Designing a minibinder against a J domain-containing protein

An exposed phenylalanine is the most distinctive residue of this site on a J domain-containing protein from an Acidobacteriota bacterium. It projects from a helix, at one end of a largely hydrophobic surface that runs beside the edge of a beta strand. The binder is a miniprotein of 86 residues. All structures and binding effects described here are computed, not measured.

Target sequence: MPTTTTNFFTDCRTIEEVKNRYRDLAKKYHSDLGGDTATMQFINAEYTEAMRRAIPAEENEYRREQANAGFEPLREAIEFAVTLPENVSVIIRGFWLWLEGETYLYKDRIKSFESADKIRFRWSKNKQSWYFAAVPSSNKSGKVYSFEEIELIYGREEITNRTRRDKLAA

Starting binder sequence: MVIFKGKVSPEAKLLAVLITKIAEENKDAEISVTKKYLGNGLYEYQVDAYKKDGSKRTVKHESPEPMTVNVKSVKDGKVDLEIELN

Structure prediction before any mutation:
């Protein structure tokens, strides 16, 4: 296992700081005569890790802002949605709630629901689903993450949770 | 009762609300939670309520938070639940 501890991005906290530092490092080490392939390889690897760290920090701040605005309306929508029959799928994505499946039979109930903040379900023709947008579109904050950046944050993991009484008794 | 281990996030609170409310609406059901990575930095937490008549109610929460969910017990629509943020 390599033990090199050089870190070109130690004091970078935000995505912009990491990107700016990378540009400066690339100018410095790409402009050297003969090039320094080993150093650029370290810079590129550390850039990936620095972006991974920076993206979660900025995403957490953004999500905290959305939570302050959207949690209570979304909680109300969840309480409504779980009363619908099982052939209606309930899916939470961010601070939006989607009703999918055989929703036609229940459209009058869905249309009549209104949160205390006067937010209602709307129909998406393209998705053939109802959605409840507890917080407006995320792009108003000016923070946009590509799918590649999101994957760097969270990686890959599959875990099946199982709850049994015999485990609790042990 | 709901216990959070580690820092509490809005995503953990929403998942706890989802599990609690599906259990309250399905008082005789067993509750199971499955975690899957969807790609693009997102996880799916699937909550299944298995009713006595053999039917199943499924609700889902897609979140970037890597959480561990332990449903310790379910009785009469009340859950004893622990969520840990990783």
């Amino acid at each position: 296992m390599p033990t090199t501890t050089t870190n070109f991005f130690t004091d970078c906290r935000t995505i912009e700081e990491v990107k700016n530092r990378y540009r400066d490092l690339a100018k410095k080490y790409h402009s050297d005569l003969g090039g320094d392939t080993a150093t650029m390889q370290f810079i590129n690897a550390e850039y990936t890790e620095a972006m991974r760290r920076a993206i979660p920090a900025e995403e957490n701040e953004y999500r905290r802002e959305q939570a302050n605005a959207g949690f209570e309306p979304l909680r109300e929508a969840i309480e409504f949605a779980v009363t619908l029959p099982e052939n209606v799928s309930v899916i939470i994505r961010g601070f939006w709630l989607w009703l999918e499946g055989e929703t036609y039979l229940y459209k009058d109930r869905i249309k009549s629901f209104e949160s205390a903040d006067k937010i209602r379900f709307r129909w998406s023709k393209n998705k053939q689903s109802w959605y409840f947008a507890a917080v407006p579109s995320s792009n108003k904050s000016g923070k946009v993450y590509s799918f590649e950046e999101i994957e760097l944050i969270y990686g890959r993991e599959e875990i099946t949770n199982r709850t049994r009484r015999d485990k609790l008794a042990a | 009762m709901v216990i959070f281990k580690g820092k509490v996030s809005p995503e953990a609170k929403l998942l706890a609300v989802l599990i609690t409310k599906i259990a309250e609406e399905n008082k005789d059901a067993e509750i199971s939670v499955t975690k899957k990575y969807l790609g693009n930095g997102l996880y799916e937490y699937q909550v299944d309520a298995y009713k006595k008549d053999g039917s199943k109610r499924t609700v889902k929460h897609e979140s970037p938070e890597p959480m561990t969910v332990n449903v310790k017990s379910v009785k009469d629509g009340k859950v004893d639940l622990e969520i840990e943020l990783n």

The binder's first helix lies along target Phe71, Leu74, Ile78 and Val82, while its fourth strand pairs with the target strand at Val90 and Ile92. Each new design is made from the best one so far, called the working design, and compared with it.

The first design is P10F + E25Y, at opposite ends of the binder helix. Pro10 rests against target Ala67 and Phe95, and Glu25 against target Val82 and Thr83. The pair is expected to enhance affinity, and both replacements are carried forward. Phe10 keeps the proline's partners and also reaches target Phe71 and Leu74, while Tyr25 covers the same residues as the glutamate. The binder shifts, and its Leu14 loses touch with target Phe95. Aromatic rings probably bury these surfaces better, though the contribution of each is unknown.

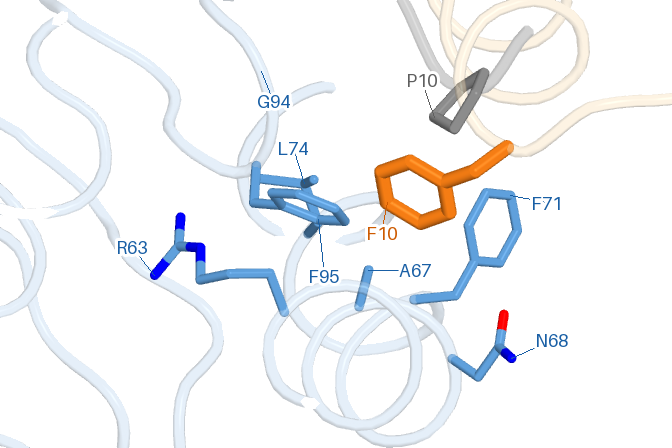
P10F among target Ala67, Phe71, Leu74 and Phe95, with the old side chain gray, the new one orange and target residues blue. The close-ups each come from a single predicted structure, whose polar contacts are dashed; the text follows the consensus of the predictions, so the two can differ.

In K13Q + V74T, binder Lys13 starts against target Phe71, and Val74, on the binder's fifth strand, has no lasting contact with the target. This design scores about level with the working design and is not kept. Gln13 still meets Phe71, and Thr74 stays out of the interface, which may be why little changes. A salt bridge between binder Glu11 and target Arg63 brings no evident gain.

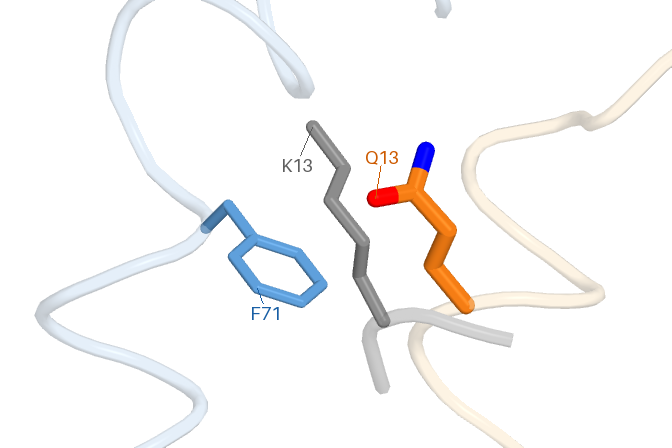
K13Q beside target Phe71.

R57V + K60N alters the binder's pairing strand. Arg57 hydrogen-bonds to the target backbone at Ala81, Leu84 and Val88. Lys60 pairs through its own backbone with target Val90 and Ile92 and leans on Ile91. By the model, this design is far less likely to bind. It cannot be placed reliably on the target, so its contacts are unknown. Valine cannot supply the arginine's side-chain hydrogen bonds, and asparagine is a poor strand former, so either could be responsible.

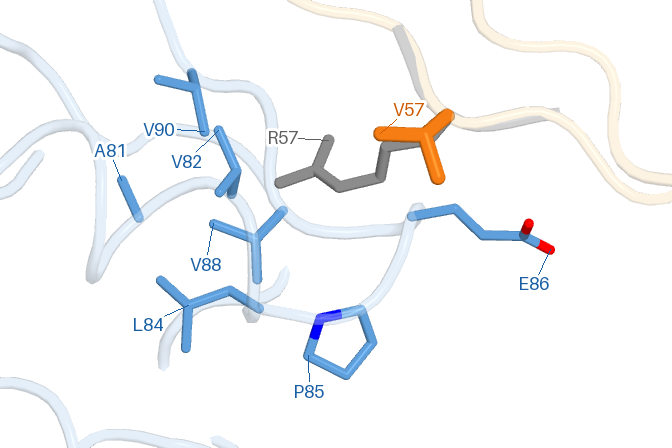
R57V overlaid on the earlier pose, near target Ala81, Leu84, Glu86 and Val88.

E11I replaces a glutamate on the binder helix that has no consistent partner in the working design. Predicted affinity is essentially unchanged, and Glu11 stays. The isoleucine reaches target Gly94, but a loop glycine presumably offers too little surface to matter.

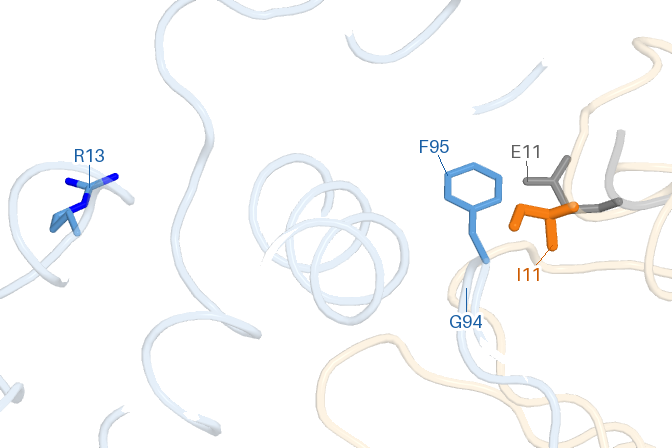
E11I with target Arg13, Gly94 and Phe95.

V17L + E62K changes both helix and strand. Binder Val17 sits against target Arg75 and Ile78. Binder Glu62 pairs with the backbone of target Ile92, touches Ile91 and forms a salt bridge with Arg93. The replacements are predicted to destabilize the complex greatly. Leu17 keeps the same neighbours and Lys62 keeps the backbone pairing, but a positive charge now lies next to Arg93. Repulsion is a plausible cause, although the bulkier leucine may contribute. New contacts from binder Pro64 to target Glu151 and Leu152 do not make up the loss.

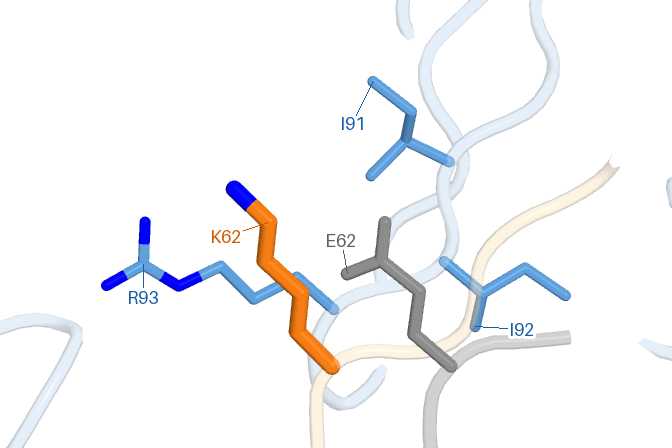
E62K beside target Ile91, Ile92 and Arg93.

V17N + K60G replaces the same valine, along with the binder lysine that lies on target Ile91. The result is expected to be a much weaker binder. Asn17 touches target Arg75 but no longer Ile78, and Gly60 retains the backbone hydrogen bonds but loses Ile91. Both give up hydrophobic contact, and glycine may also loosen the strand. This apparently outweighs the contacts that binder Glu11 and Pro64 gain with target Arg63.

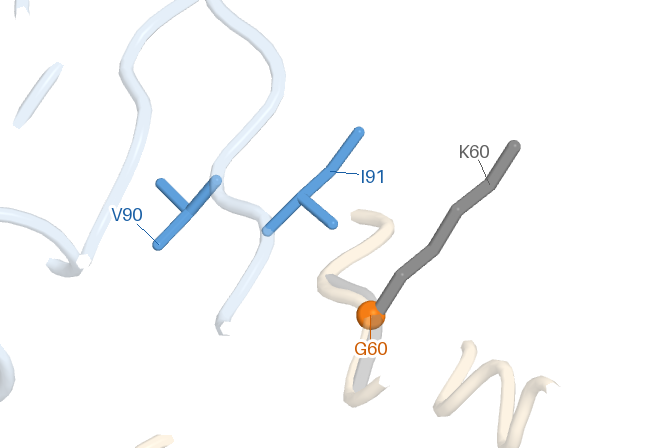
K60G with target Val90 and Ile91, the old binder overlaid on the new pose.

In S55T + R57L, binder Ser55 only grazes target Glu86, whereas Arg57 lies along target Pro85 and Glu86 and bonds to the nearby backbone. This design scores far below the working design, and no dependable bound arrangement emerges. Leucine, like valine, has no side-chain hydrogen-bond donor, so the missing arginine is the likelier cause, though the threonine is not tested separately.

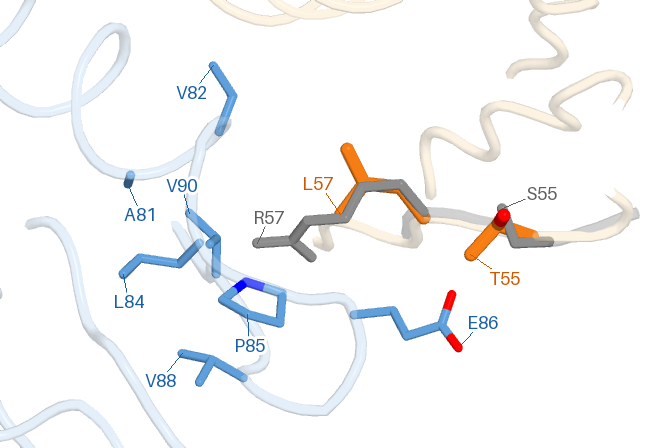
S55T + R57L overlaid on the earlier pose, near target Leu84, Pro85, Glu86 and Val88.

K13Q + H61Q combines the earlier replacement facing target Phe71 with one at binder His61, which rests on target Ile92. It is predicted to stabilize the complex and becomes the working design. Each glutamine keeps its predecessor's partner, so the contacts do not explain the gain. Since K13Q made little difference alongside V74T, H61Q may matter more, but it has not been isolated.

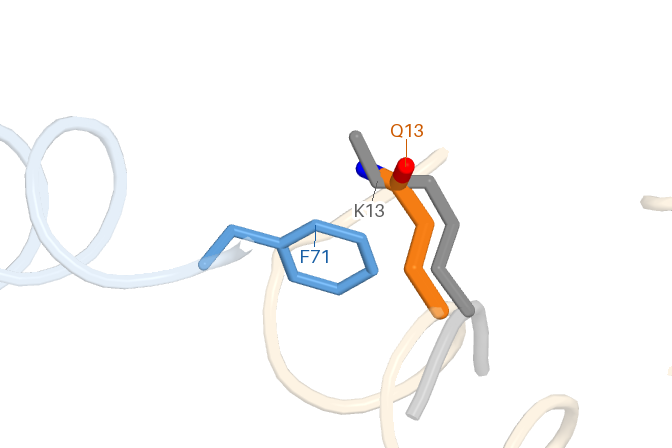
K13Q next to target Phe71.

V17I + R57Q acts on the binder valine facing target Arg75 and Ile78 and on the arginine, now bonded to the backbone of target Leu84 and Val88. The pair is expected to reduce affinity. Ile17 adds a contact with target Phe71, and Gln57 bonds to the backbone of target Val82 and Leu84, letting go of Val88. A shorter, neutral donor may be only a partial substitute for arginine, and the extra bulk at position 17 could also carry a cost.

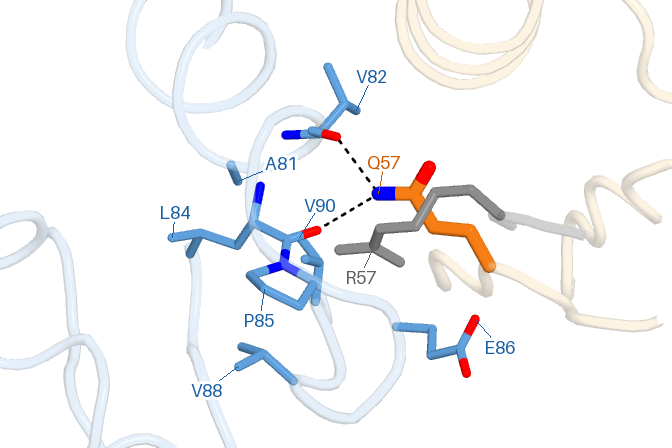
R57Q among target Val82, Leu84, Glu86 and Val88.

K21A shortens a lysine on the binder helix that lies over target Ile78 and Val82, forms a salt bridge with Glu79 and comes close to the positive Arg75. This design is expected to be a stronger binder, and the alanine is carried forward. Ala21 touches target Glu79 and Val82, and as the binder resettles, its Ile22 leaves Val82. Relief from repulsion by Arg75, or an easier fit between the helices, may be worth more than the lost salt bridge.

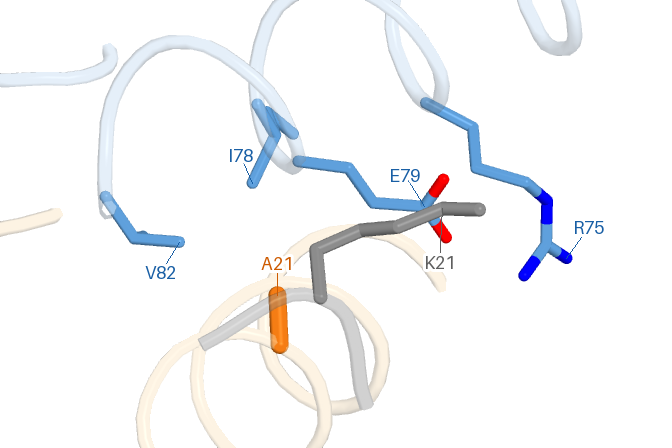
K21A facing target Arg75, Ile78, Glu79 and Val82.

R57E reverses the charge of the binder arginine that touches target Glu86 and bonds to the backbone of Leu84 and Val88. The model makes this design far less likely to bind. Glu57 merely brushes target Val82, Leu84 and Glu86, and a new contact between binder Leu18 and target Ile78 does not compensate. Here position 57 is changed alone. The target loop appears to want a donor for its backbone carbonyls, which glutamate, valine and leucine all lack, and Glu86 may repel the new negative charge as well.

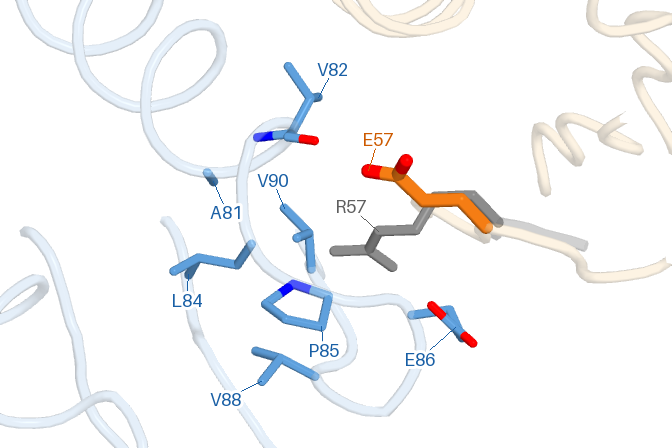
R57E near target Val82, Leu84, Glu86 and Val88.

Y25M + K56Y replaces binder Tyr25, which covers target Val82 and Thr83, and binder Lys56, which just reaches target Glu86. A large drop in affinity is predicted. Met25 has the same partners as the tyrosine, and Tyr56 remains at the margin, so the contacts offer no clear explanation. Either losing the ring on the helix or adding one to the strand could be at fault.

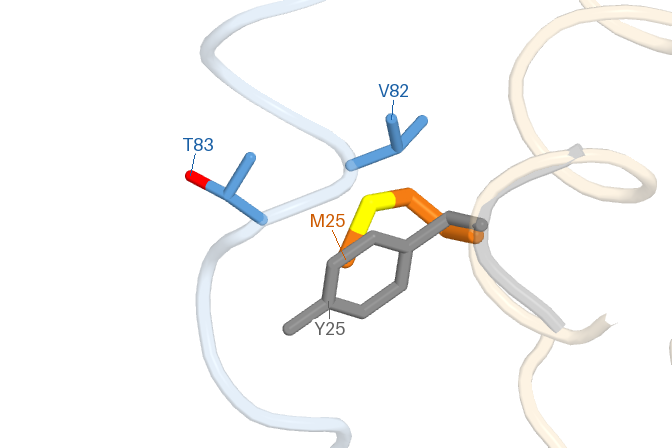
Y25M with target Val82 and Thr83, the old binder overlaid on the new pose.

E65Q neutralizes a binder loop residue in glancing contact with target Arg64. The design is about as likely to bind as before, by the model, and is not adopted. Gln65 has no persistent partner, while binder Pro64 picks up target Ile55. The charge here is probably too peripheral to count.

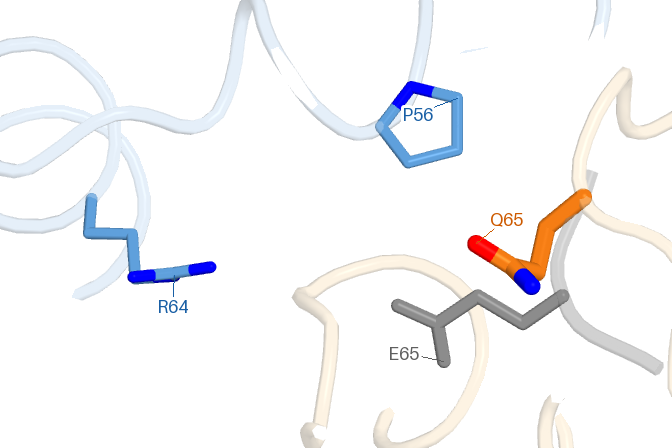
E65Q near target Pro56 and Arg64.

V17L, now on its own, enlarges the binder valine that in the working design sits among target Phe71, Arg75 and Ile78. It scores below the working design. Leu17 keeps those neighbours, but the binder moves, parting its Gln13 from target Phe71 and its Ala21 from target Glu79. The larger side chain seems to wedge the helices apart. The loss is smaller than with V17L + E62K, suggesting that the charge reversal did harm of its own, although the working design has changed since then.

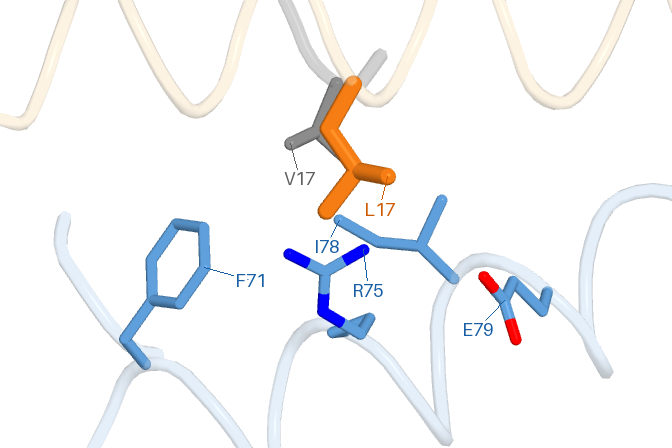
V17L among target Phe71, Arg75, Ile78 and Glu79.

In L38K + P64F, Leu38 on the binder's second strand makes no regular contact with the target, and Pro64 in a binder loop touches target Pro56. The predicted stability of the complex hardly changes, and the working design stands. Lys38 remains outside the interface, while Phe64 meets target Phe147, Glu148 and Glu151, with a backbone hydrogen bond to Glu151. These new contacts may simply trade one peripheral patch for another.

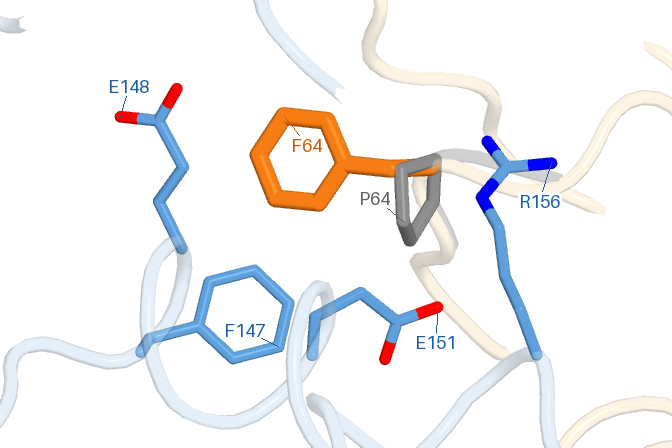
P64F with target Phe147, Glu148, Glu151 and Arg156, the old binder overlaid on the new pose.

Q13W + V59L enlarges binder Gln13, which meets target Phe71, and binder Val59, which meets target Val90. The design is expected to be a far weaker binder. Trp13 stays on Phe71 and Leu59 additionally reaches target Val82. Binder Arg57 and Glu62 gain contacts with target Ala81 and Ile91, respectively, but binder Ala21 loses target Glu79. Crowding by either larger residue is possible, though the contacts alone do not account for so large a loss.

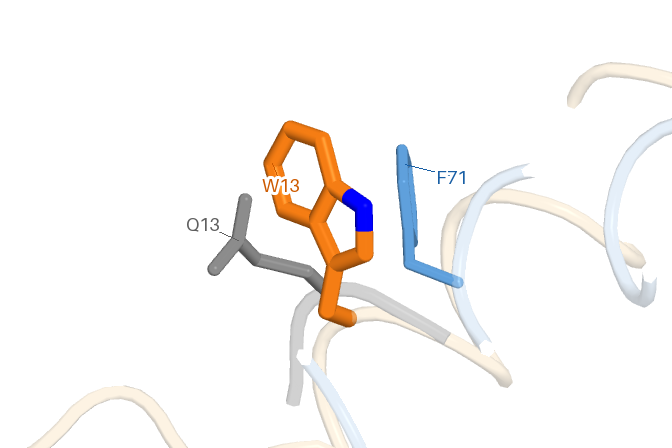
Q13W beside target Phe71.

The best design overall carries P10F + K13Q + K21A + E25Y + H61Q. It scores far above the starting binder, and its interface is modelled with confidence.

Final binder sequence: MVIFKGKVSFEAQLLAVLITAIAEYNKDAEISVTKKYLGNGLYEYQVDAYKKDGSKRTVKQESPEPMTVNVKSVKDGKVDLEIELN

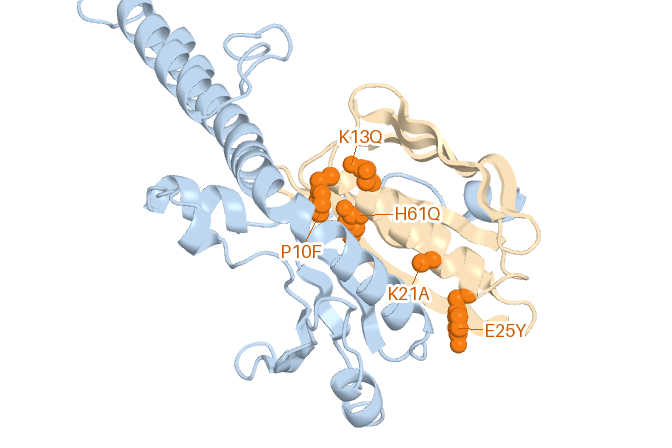
The whole final complex, with the target pale blue, the binder pale orange and the side chains that differ from the start as orange spheres.

Against this target, the predictions favor a binder helix with aromatic ends and a compact middle. Binder Phe10 covers target Ala67, Phe71 and Phe95, and binder Tyr25 covers target Val82 and Thr83, a gain seen only as a pair. Between them, binder Leu14 and Leu18, which are never varied, supply hydrophobic contact with target Ile92. Valine is favored over leucine at position 17 and alanine over lysine at 21, while glutamines at 13 and 61 are favored together.

Along the strand, the predictions favor backbone pairing from binder positions 60 and 62 to target Val90 and Ile92, a glutamate at 62 facing target Arg93, and above all an arginine at 57 donating hydrogen bonds to the backbone of target Leu84 and Val88. They argue against removing that arginine or adding bulk at 17. With less certainty, because the replacements come in pairs, they also disfavor a positive charge at 62, asparagine at 17, glycine or asparagine at 60, and larger residues at 13 and 59. The replacements tried at binder positions 11, 38, 64, 65 and 74 offer no predicted advantage.